The target is a DUF2218 domain-containing protein from Actinomycetes.

Target sequence: MLRSEARIVTDRPGRYLAQLCRHFSHKITTEWTDERGFADFGFGTCTLLAEDGTLVLLAQGTDEPGLSRVEYVVGDHLERFAARDGLTARWSRPSPT

Starting nanobody, numbered sequentially along the chain: QVQLVESGGGMVQPGGSLRLSCAASGFTFSSSWMSWVRRAPGKGPEWVSTIYPDPSDTSYAESVEGRFTISRDNAKNTLYLQMNSLKPEDTALYYCAKEGDGPADFGYDYWGQGTQVTVSS

Structure prediction before any mutation:
Amino acid sequence: MLRSEARIVTDRPGRYLAQLCRHFSHKITTEWTDERGFADFGFGTCTLLAEDGTLVLLAQGTDEPGLSRVEYVVGDHLERFAARDGLTARWSRPSPT
Amino acid sequence: QVQLVESGGGMVQPGGSLRLSCAASGFTFSSSWMSWVRRAPGKGPEWVSTIYPDPSDTSYAESVEGRFTISRDNAKNTLYLQMNSLKPEDTALYYCAKEGDGPADFGYDYWGQGTQVTVSS
Repeated sequence: MLRSEARIVTDRPGRYLAQLCRHFSHKITTEWTDERGFADFGFGTCTLLAEDGTLVLLAQGTDEPGLSRVEYVVGDHLERFAARDGLTARWSRPSPT
Repeated sequence: QVQLVESGGGMVQPGGSLRLSCAASGFTFSSSWMSWVRRAPGKGPEWVSTIYPDPSDTSYAESVEGRFTISRDNAKNTLYLQMNSLKPEDTALYYCAKEGDGPADFGYDYWGQGTQVTVSS
């Protein structure tokens, strides 16, 4: 299972979490609360966490194309919804162990 | 064969209003996600608003929320954007865009030619 993380500093992490999850829920299985979300794209998944002052995005895929596609879709939509704040997702992958 | 034709742009003073229309053909409009996207001079595309197949289900960029209203008439295959309280920063070429139909397809498939909105005193 391949993983990637983006941490986005914002004073409105819950707003963007809900906005992303509501948007994705029209096409894919998505569930969320004020503080946690989960989206299953089929080719991978994303968990969303609204922490104090931070939106955390945790992408997973079984292979590189799937993970890259989650990173692109979620990152692109964050940038779309948060354009006024200029937020971008910078993805970081853990070192292999 | 997909066609999206925007209209209703023009010049208006700050605080004014405009209503944009987008005539759609060549696809099943009533089941499609439709968006307005704008491009200001020298800038890349900026998402403005999305309306889902359920017309009561809408989403807006924060910069326009409370001032713009997206709507659709599924019987007429027409998308609308009511723009109120216009500001100089709303000056842009406004495009009607169709999102992809696939179950996990979240990109835009087709764009119109755009309609120019200019807000200046």

All structures and outcomes here are computed, so they reflect predictions about the interface and not measured affinities.

Problem: How does the starting nanobody fare with isoleucine in place of Phe106, in CDR3?

Solution: Predicted affinity falls, and the starting design remains the running best. Phe106 sits in a target pocket lined by His23, Phe24, Lys27, Ile28, Phe41, Val73 and His77. With isoleucine, the nanobody cannot be placed reliably. The smaller, branched side chain is still hydrophobic, but probably fills this space less well than a flat ring.

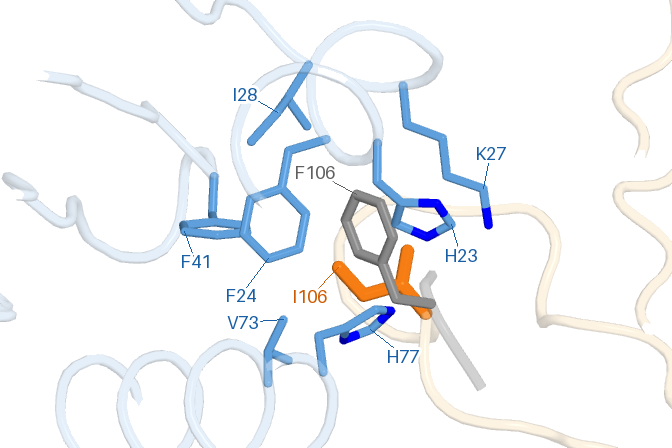
Isoleucine (orange) in place of Phe106 (gray), with target residues His23, Phe24, Lys27, Ile28, Phe41, Val73 and His77 in blue. Only one of the repeated predictions is pictured each time, with dashes for its possible hydrogen bonds; a bond that most other predictions lack is treated as absent in the text.

Problem: What happens with aspartate in place of Tyr52, in CDR2, and tryptophan in place of Asp105, in CDR3?

Solution: Computed binding goes down sharply. Tyr52 lies against the target's His23 and His26 and hydrogen-bonds to the former, while the backbone of binder Asp105 bonds to target Lys27. The candidate has no dependable binding geometry, and the effects of the two mutations cannot be separated.

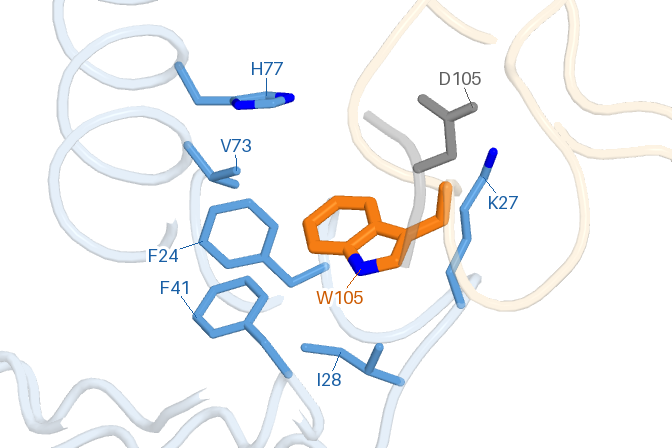
Tryptophan in place of Asp105, with target residues including Phe24, Lys27 and Phe41.

Problem: What does threonine in place of Tyr52 do on its own?

Solution: Predicted affinity falls, and the modelled complex becomes uncertain. Threonine keeps a hydroxyl group but is much shorter than tyrosine. Reaching and covering the target's His23 and His26 seems to take the ring as well.

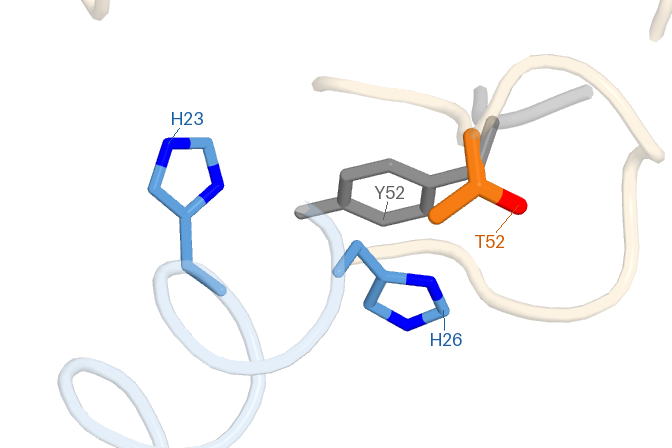
Threonine in place of Tyr52, with target His23 and His26.

Problem: A candidate has threonine in place of Ser56, in CDR2, and glutamate in place of Gly107, in CDR3. How does it compare?

Solution: Computed binding goes up, and both mutations enter the running best. Position 56 has no consistent contact with the target before or after. Gly107 has none either, but Glu107 rests against the target's Tyr72. That added surface is a plausible source of the gain, although an indirect effect of the threonine is possible.

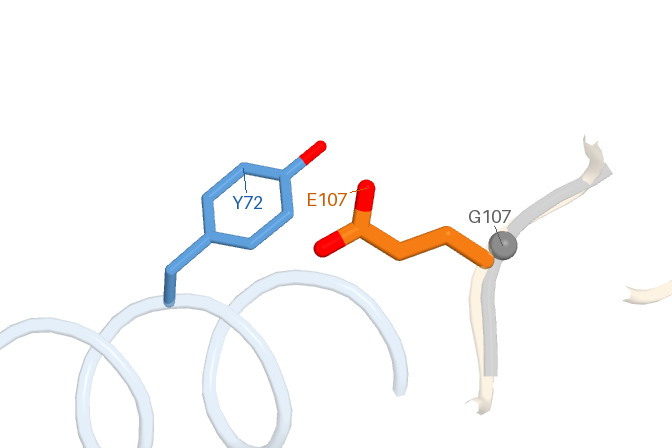
Glutamate in place of Gly107, with target Tyr72.

Problem: What follows from isoleucine in place of Ser59, in CDR2, with aspartate in place of both Ala104 and Glu107, in CDR3?

Solution: Predicted affinity falls. Ser59 only grazes target Gln19, whereas Ile59 meets target Arg22 and Phe81. Position 104 trades the target's Phe41 for its Phe43 and gains a backbone hydrogen bond to its Arg69. However, Asp107 loses target Tyr72 and lies near the negative charge of target Asp76, while binder Phe106 loses target His23 and Ile28. Repulsion and a looser pocket may outweigh the additions.

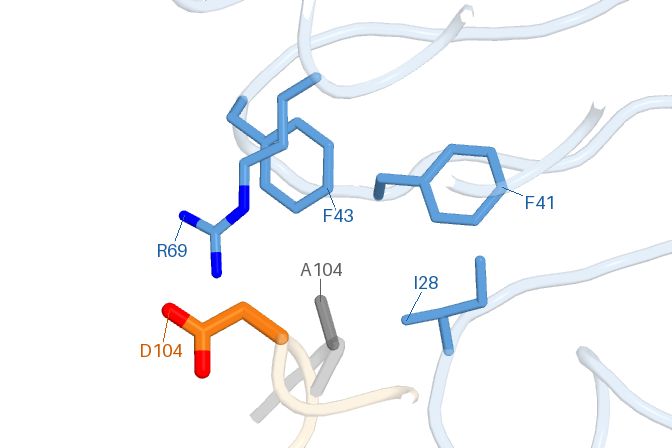
Aspartate in place of Ala104, with target Ile28, Phe41, Phe43 and Arg69.

Problem: How does the running best respond to threonine in place of Asp57, asparagine in place of Ser59 and isoleucine in place of Phe106?

Solution: Computed binding goes far down, and no reliable complex emerges. In the running best, Asp57 of CDR2 forms a salt bridge with target Arg22 and a hydrogen bond with target His26. Neutral threonine cannot supply that salt bridge. Its loss may compound the cost of Ile106, which is already unfavorable alone.

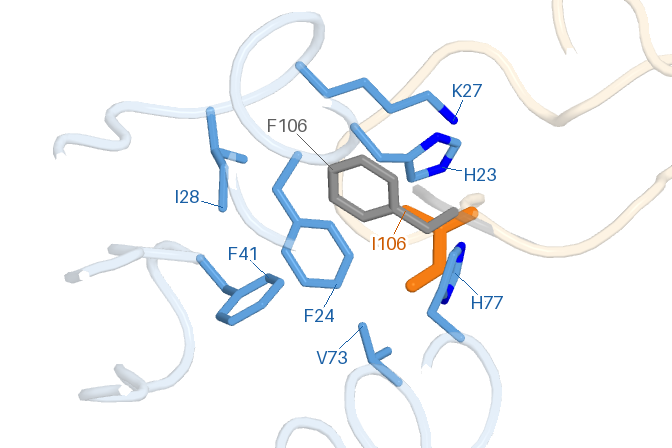
Isoleucine in place of Phe106, with target residues including Phe24, Phe41, Val73 and His77.

Problem: What is the effect of arginine in place of Tyr52, aspartate in place of Glu99 and serine in place of Asp105?

Solution: Predicted affinity falls steeply, with the nanobody's placement too uncertain to assign new contacts. In the running best, Glu99 of CDR3 only brushes the target, and Asp105 bonds through its backbone. Losing Tyr52 is therefore a reasonable suspect, especially as arginine brings positive charge toward the target's Arg22.

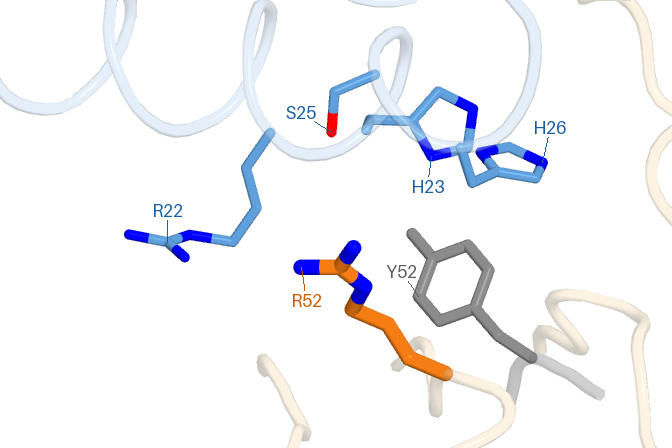
Arginine in place of Tyr52, with target Arg22, His23, Ser25 and His26.

Problem: Consider serine in place of Pro53, tryptophan in place of Phe106 and phenylalanine in place of Tyr108. Which way does the prediction move?

Solution: Predicted affinity rises, and all three mutations are carried forward. Position 53, in CDR2, makes no lasting contact either way. Trp106 touches the same pocket residues with a larger ring system, though a backbone hydrogen bond to target His77 disappears. Binder Phe108 still lies against target Arg80, without tyrosine's hydrogen bond.

Elsewhere in CDR3, the Gly102 backbone now bonds to target Lys27. Target Arg69 gains a bond from the binder's Ala104 backbone and a salt bridge from its Glu107, while Ala104 leaves target Phe41. A fuller pocket may settle the whole loop, but no mutation is tested alone here.

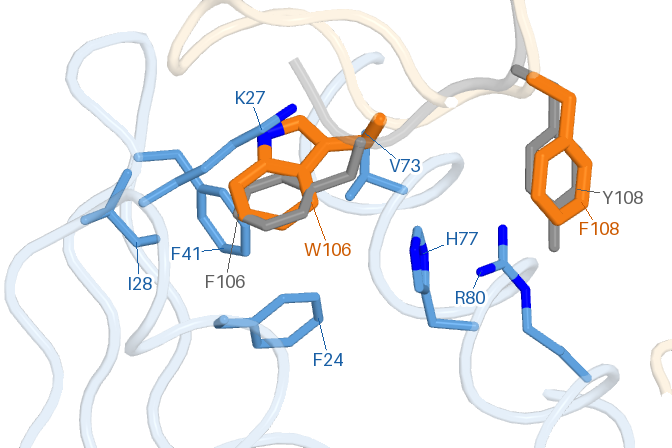
Tryptophan in place of Phe106 and phenylalanine in place of Tyr108, with target residues including Phe24, Phe41, His77 and Arg80.

Problem: What comes of glutamine in place of Trp33, in CDR1, with leucine in place of Pro103 and aspartate in place of Phe108, in CDR3?

Solution: Computed binding goes down by a wide margin. Trp33 presses against the target's His23, His26 and Lys27, which glutamine merely skims. Asp108 loses the contact with target Arg80 despite its opposite charge, suggesting that a ring suits this spot better. Binder Leu103 gains a backbone hydrogen bond to target Arg69, but the candidate as a whole still loses ground.

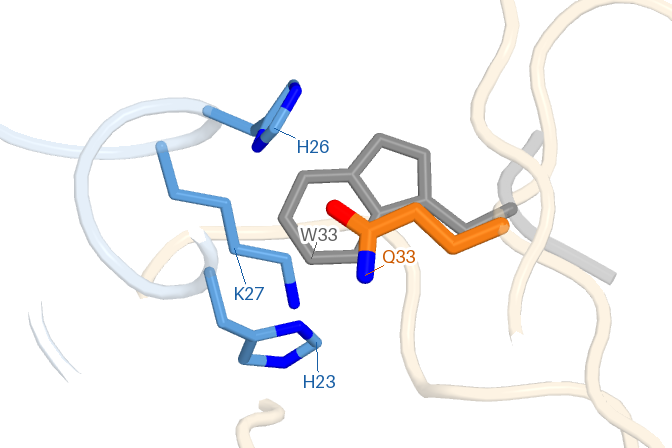
Glutamine in place of Trp33, with target His23, His26 and Lys27.

Problem: How does CDR3 take tyrosine in place of Gly100 and glutamate in place of Asp101?

Solution: Predicted affinity falls. Position 100 keeps its backbone hydrogen bond to target Lys27, but the new ring adds no packing, and position 101 loses its faint contact with that lysine. Binder Glu99 gains polar contacts, yet Ala104, Trp106 and Glu107 lose contacts with the target's Phe43, His23 and Arg69, respectively. The extra bulk may shift the loop.

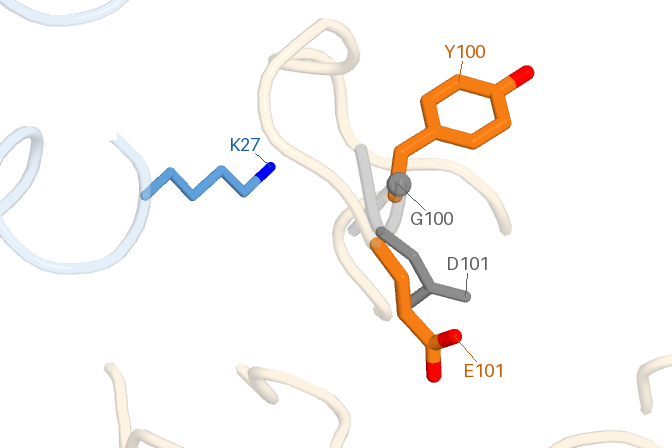
Tyrosine in place of Gly100 and glutamate in place of Asp101, with target Lys27.

Problem: What about serine in place of Gly102, tyrosine in place of Ala104 and phenylalanine in place of Trp106?

Solution: Computed binding goes down. Ser102 lacks glycine's backbone hydrogen bond to target Lys27, and Tyr104 only repeats alanine's contacts. Phe106 gains backbone bonds to the target's His77 and Arg80 but no longer lies against its His23 or Ile28. Either the weaker hold on the lysine or the emptier pocket could be responsible.

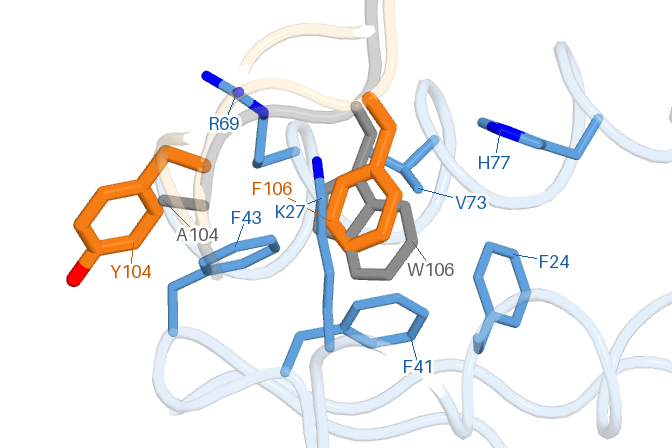
Phenylalanine in place of Trp106 and tyrosine in place of Ala104, with target residues including Phe24, Phe41, Phe43 and Arg69.

Problem: What does alanine in place of Trp106 do by itself?

Solution: Predicted affinity falls a long way. The residue leaves the pocket and lies by the target's Tyr72 and Asp76. Binder Ala104 and Glu107 lose their bonds to target Arg69, and binder Asp105 loses its bond to target Lys27. The large ring thus appears both to fill the pocket and to hold its neighbors in position.

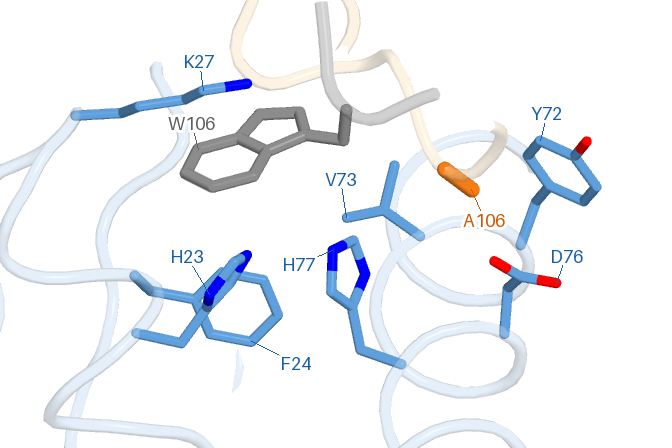
Alanine in place of Trp106, with target residues including Phe24, Tyr72, Asp76 and His77.

Problem: A candidate carries asparagine in place of Tyr52, aspartate in place of Glu99 and alanine in place of Gly102. How does it fare?

Solution: Computed binding goes down heavily, leaving no trustworthy arrangement to inspect. In the running best, Tyr52 covers target His23 and His26, Glu99 forms a salt bridge with target Arg80, and the Gly102 backbone bonds to target Lys27. Removing the ring, shortening the acid and restricting the backbone could each contribute.

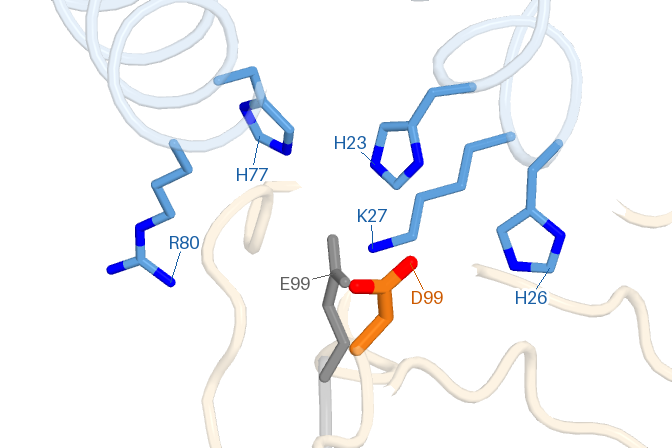
Aspartate in place of Glu99, with target His23, His26, Lys27, His77 and Arg80.

Problem: What results from glutamate in place of both Tyr52 and Gly102, together with leucine in place of Trp106?

Solution: There is a large fall in predicted affinity. Glu52 gives up the target histidines for a salt bridge with target Arg22, while binder Asp57 loses its own bridge to that arginine. Glu102 has no stable contact, and Leu106 reaches only Lys27, Phe41 and Val73 in the target pocket. The new charge pair seems merely to replace an old one while aromatic packing is lost.

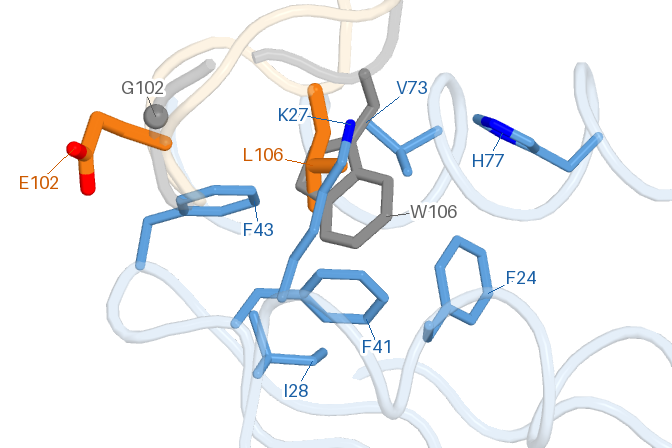
Leucine in place of Trp106 and glutamate in place of Gly102, with target residues including Lys27, Phe41, Phe43 and Val73.

Problem: What happens with isoleucine in place of Trp33 as the only mutation?

Solution: Computed binding goes up, making this candidate the running best. Ile33 keeps the contact with target Lys27 but gives up target His23 and His26, and binder Glu99 gains a hydrogen bond to that His23. A compact hydrophobic side chain may support the lysine's carbon chain while leaving its neighbors room. The Glu99 bond also appears in several unsuccessful candidates, so the contacts explain the gain only partly.

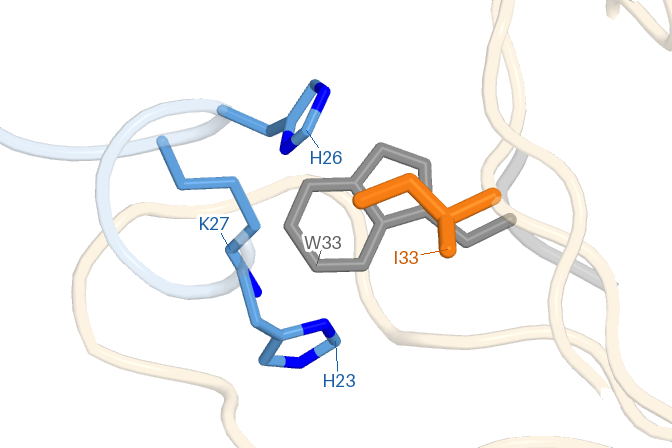
Isoleucine in place of Trp33, with target His23, His26 and Lys27.

Problem: How do phenylalanine in place of Trp106, isoleucine in place of Glu107 and tyrosine in place of Phe108 work together?

Solution: Predicted affinity falls. Phe106 touches the same pocket residues, and Tyr108 regains a hydrogen bond to target Arg80. Ile107 rests on target Tyr72 but cannot form the salt bridge with target Arg69. The backbone bonds from binder Gly102 and Ala104 also vanish, which suggests a less securely held CDR3.

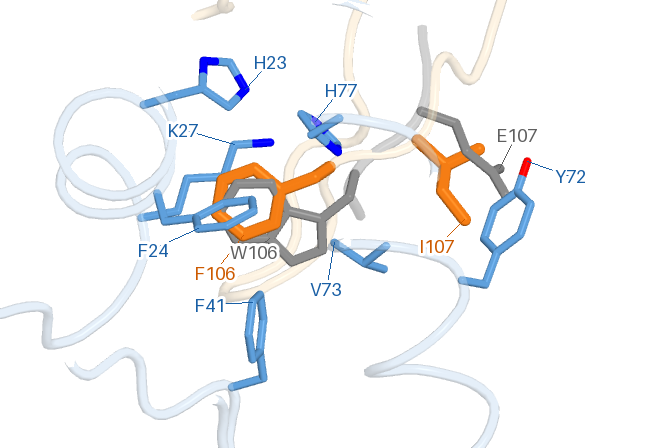
Phenylalanine in place of Trp106 and isoleucine in place of Glu107, with target residues including Phe24, Phe41, Tyr72 and His77.

Problem: What is the effect of isoleucine in place of Tyr52 alone?

Solution: Computed binding goes down markedly, a large loss for one mutation. Ile52 still touches target His26 but neither packs against nor hydrogen-bonds to target His23. Binder Asp57 also loses its bond to target His26, and the framework contacts shift. Hydrophobic bulk seems insufficient here, as a hydroxyl is in threonine; tyrosine offers a ring and a hydroxyl together.

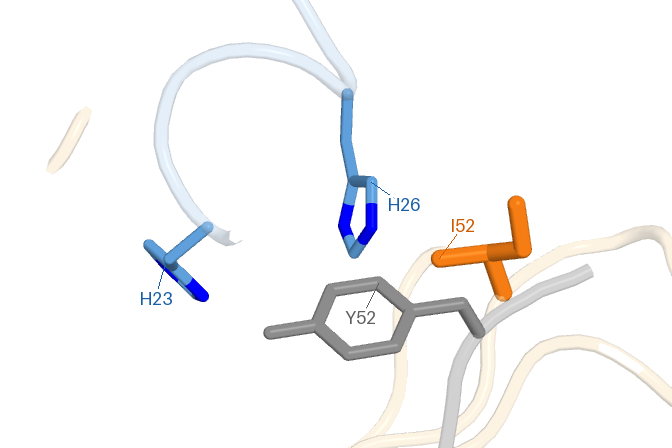
Isoleucine in place of Tyr52, with target His23 and His26.

Problem: Where do glutamine in place of Ser59 and tryptophan in place of Gly102 lead?

Solution: Predicted affinity falls. Gln59 hydrogen-bonds to the backbone of target Gln19 and leans on target Arg22, while Trp102 lies against the target's Lys27, Ile28 and Phe43. In exchange, the backbone bonds from binder positions 102 and 104 are lost, as is a salt bridge from binder Glu62 to target Arg15. The added surface apparently does not repay those losses.

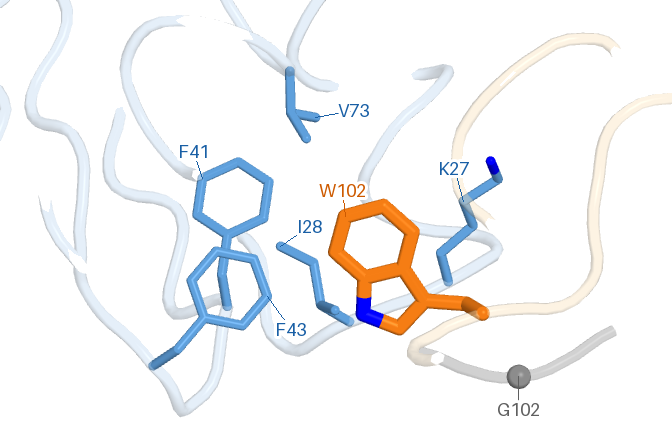
Tryptophan in place of Gly102, with target Lys27, Ile28, Phe41, Phe43 and Val73.

Problem: How does a candidate fare with serine in place of Thr56, phenylalanine in place of Trp106 and glycine in place of Glu107?

Solution: Computed binding goes down. Position 56 still makes no consistent contact, and Phe106 keeps the pocket contacts, but Gly107 loses the salt bridge with target Arg69. The backbone bonds from binder Gly102 and Ala104 disappear again. This supports a role for Trp106 and Glu107 in organizing the loop, without separating their shares.

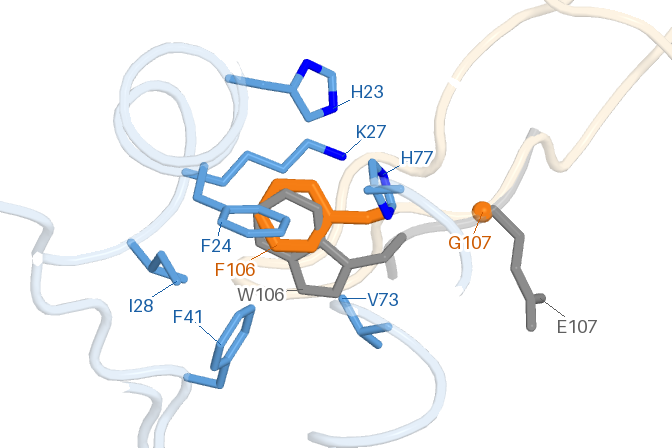
Phenylalanine in place of Trp106 and glycine in place of Glu107, with target residues including Phe24, Lys27, Phe41 and His77.

The best design overall has isoleucine in place of Trp33, serine in place of Pro53, threonine in place of Ser56, tryptophan in place of Phe106, glutamate in place of Gly107 and phenylalanine in place of Tyr108. Its predicted affinity is far above that of the starting nanobody, and its interface is modelled with confidence.

Final sequence: QVQLVESGGGMVQPGGSLRLSCAASGFTFSSSIMSWVRRAPGKGPEWVSTIYSDPTDTSYAESVEGRFTISRDNAKNTLYLQMNSLKPEDTALYYCAKEGDGPADWEFDYWGQGTQVTVSS

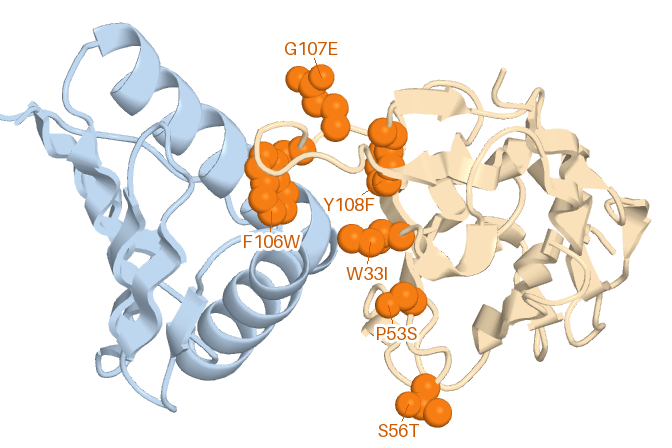
The whole final complex, with the target in pale blue, the binder in pale orange and the side chains that differ from the start as orange spheres.

Against this target, the predictions favor two aromatic anchors. One is a large ring at binder position 106, tryptophan in the best candidates, in the target pocket around Phe24, Ile28, Phe41 and Val73. The other is binder Tyr52, against the target's His23 and His26. Position 33 does better with compact, hydrophobic isoleucine than with tryptophan, and either phenylalanine or tyrosine at 108 can cover target Arg80.

Around these anchors, the favored design meets the target's positive charges with acids: Asp57 pairs with target Arg22, Glu107 with target Arg69, and framework Glu62 and Glu65 with target arginines including Arg15. Framework Trp47, never varied here, lies against target Arg80 and Phe81. The binder's backbone at 100, 102 and 105 holds target Lys27.

The predictions disfavor replacing Tyr52 or putting a nonaromatic residue at 106. They also lean toward keeping glycine at 100 and 102 and alanine at 104, and against aspartate at 107 or 108, although that evidence comes only from combined mutations. New contacts tend not to raise computed binding when they come at the expense of the anchors or the CDR3 backbone bonds.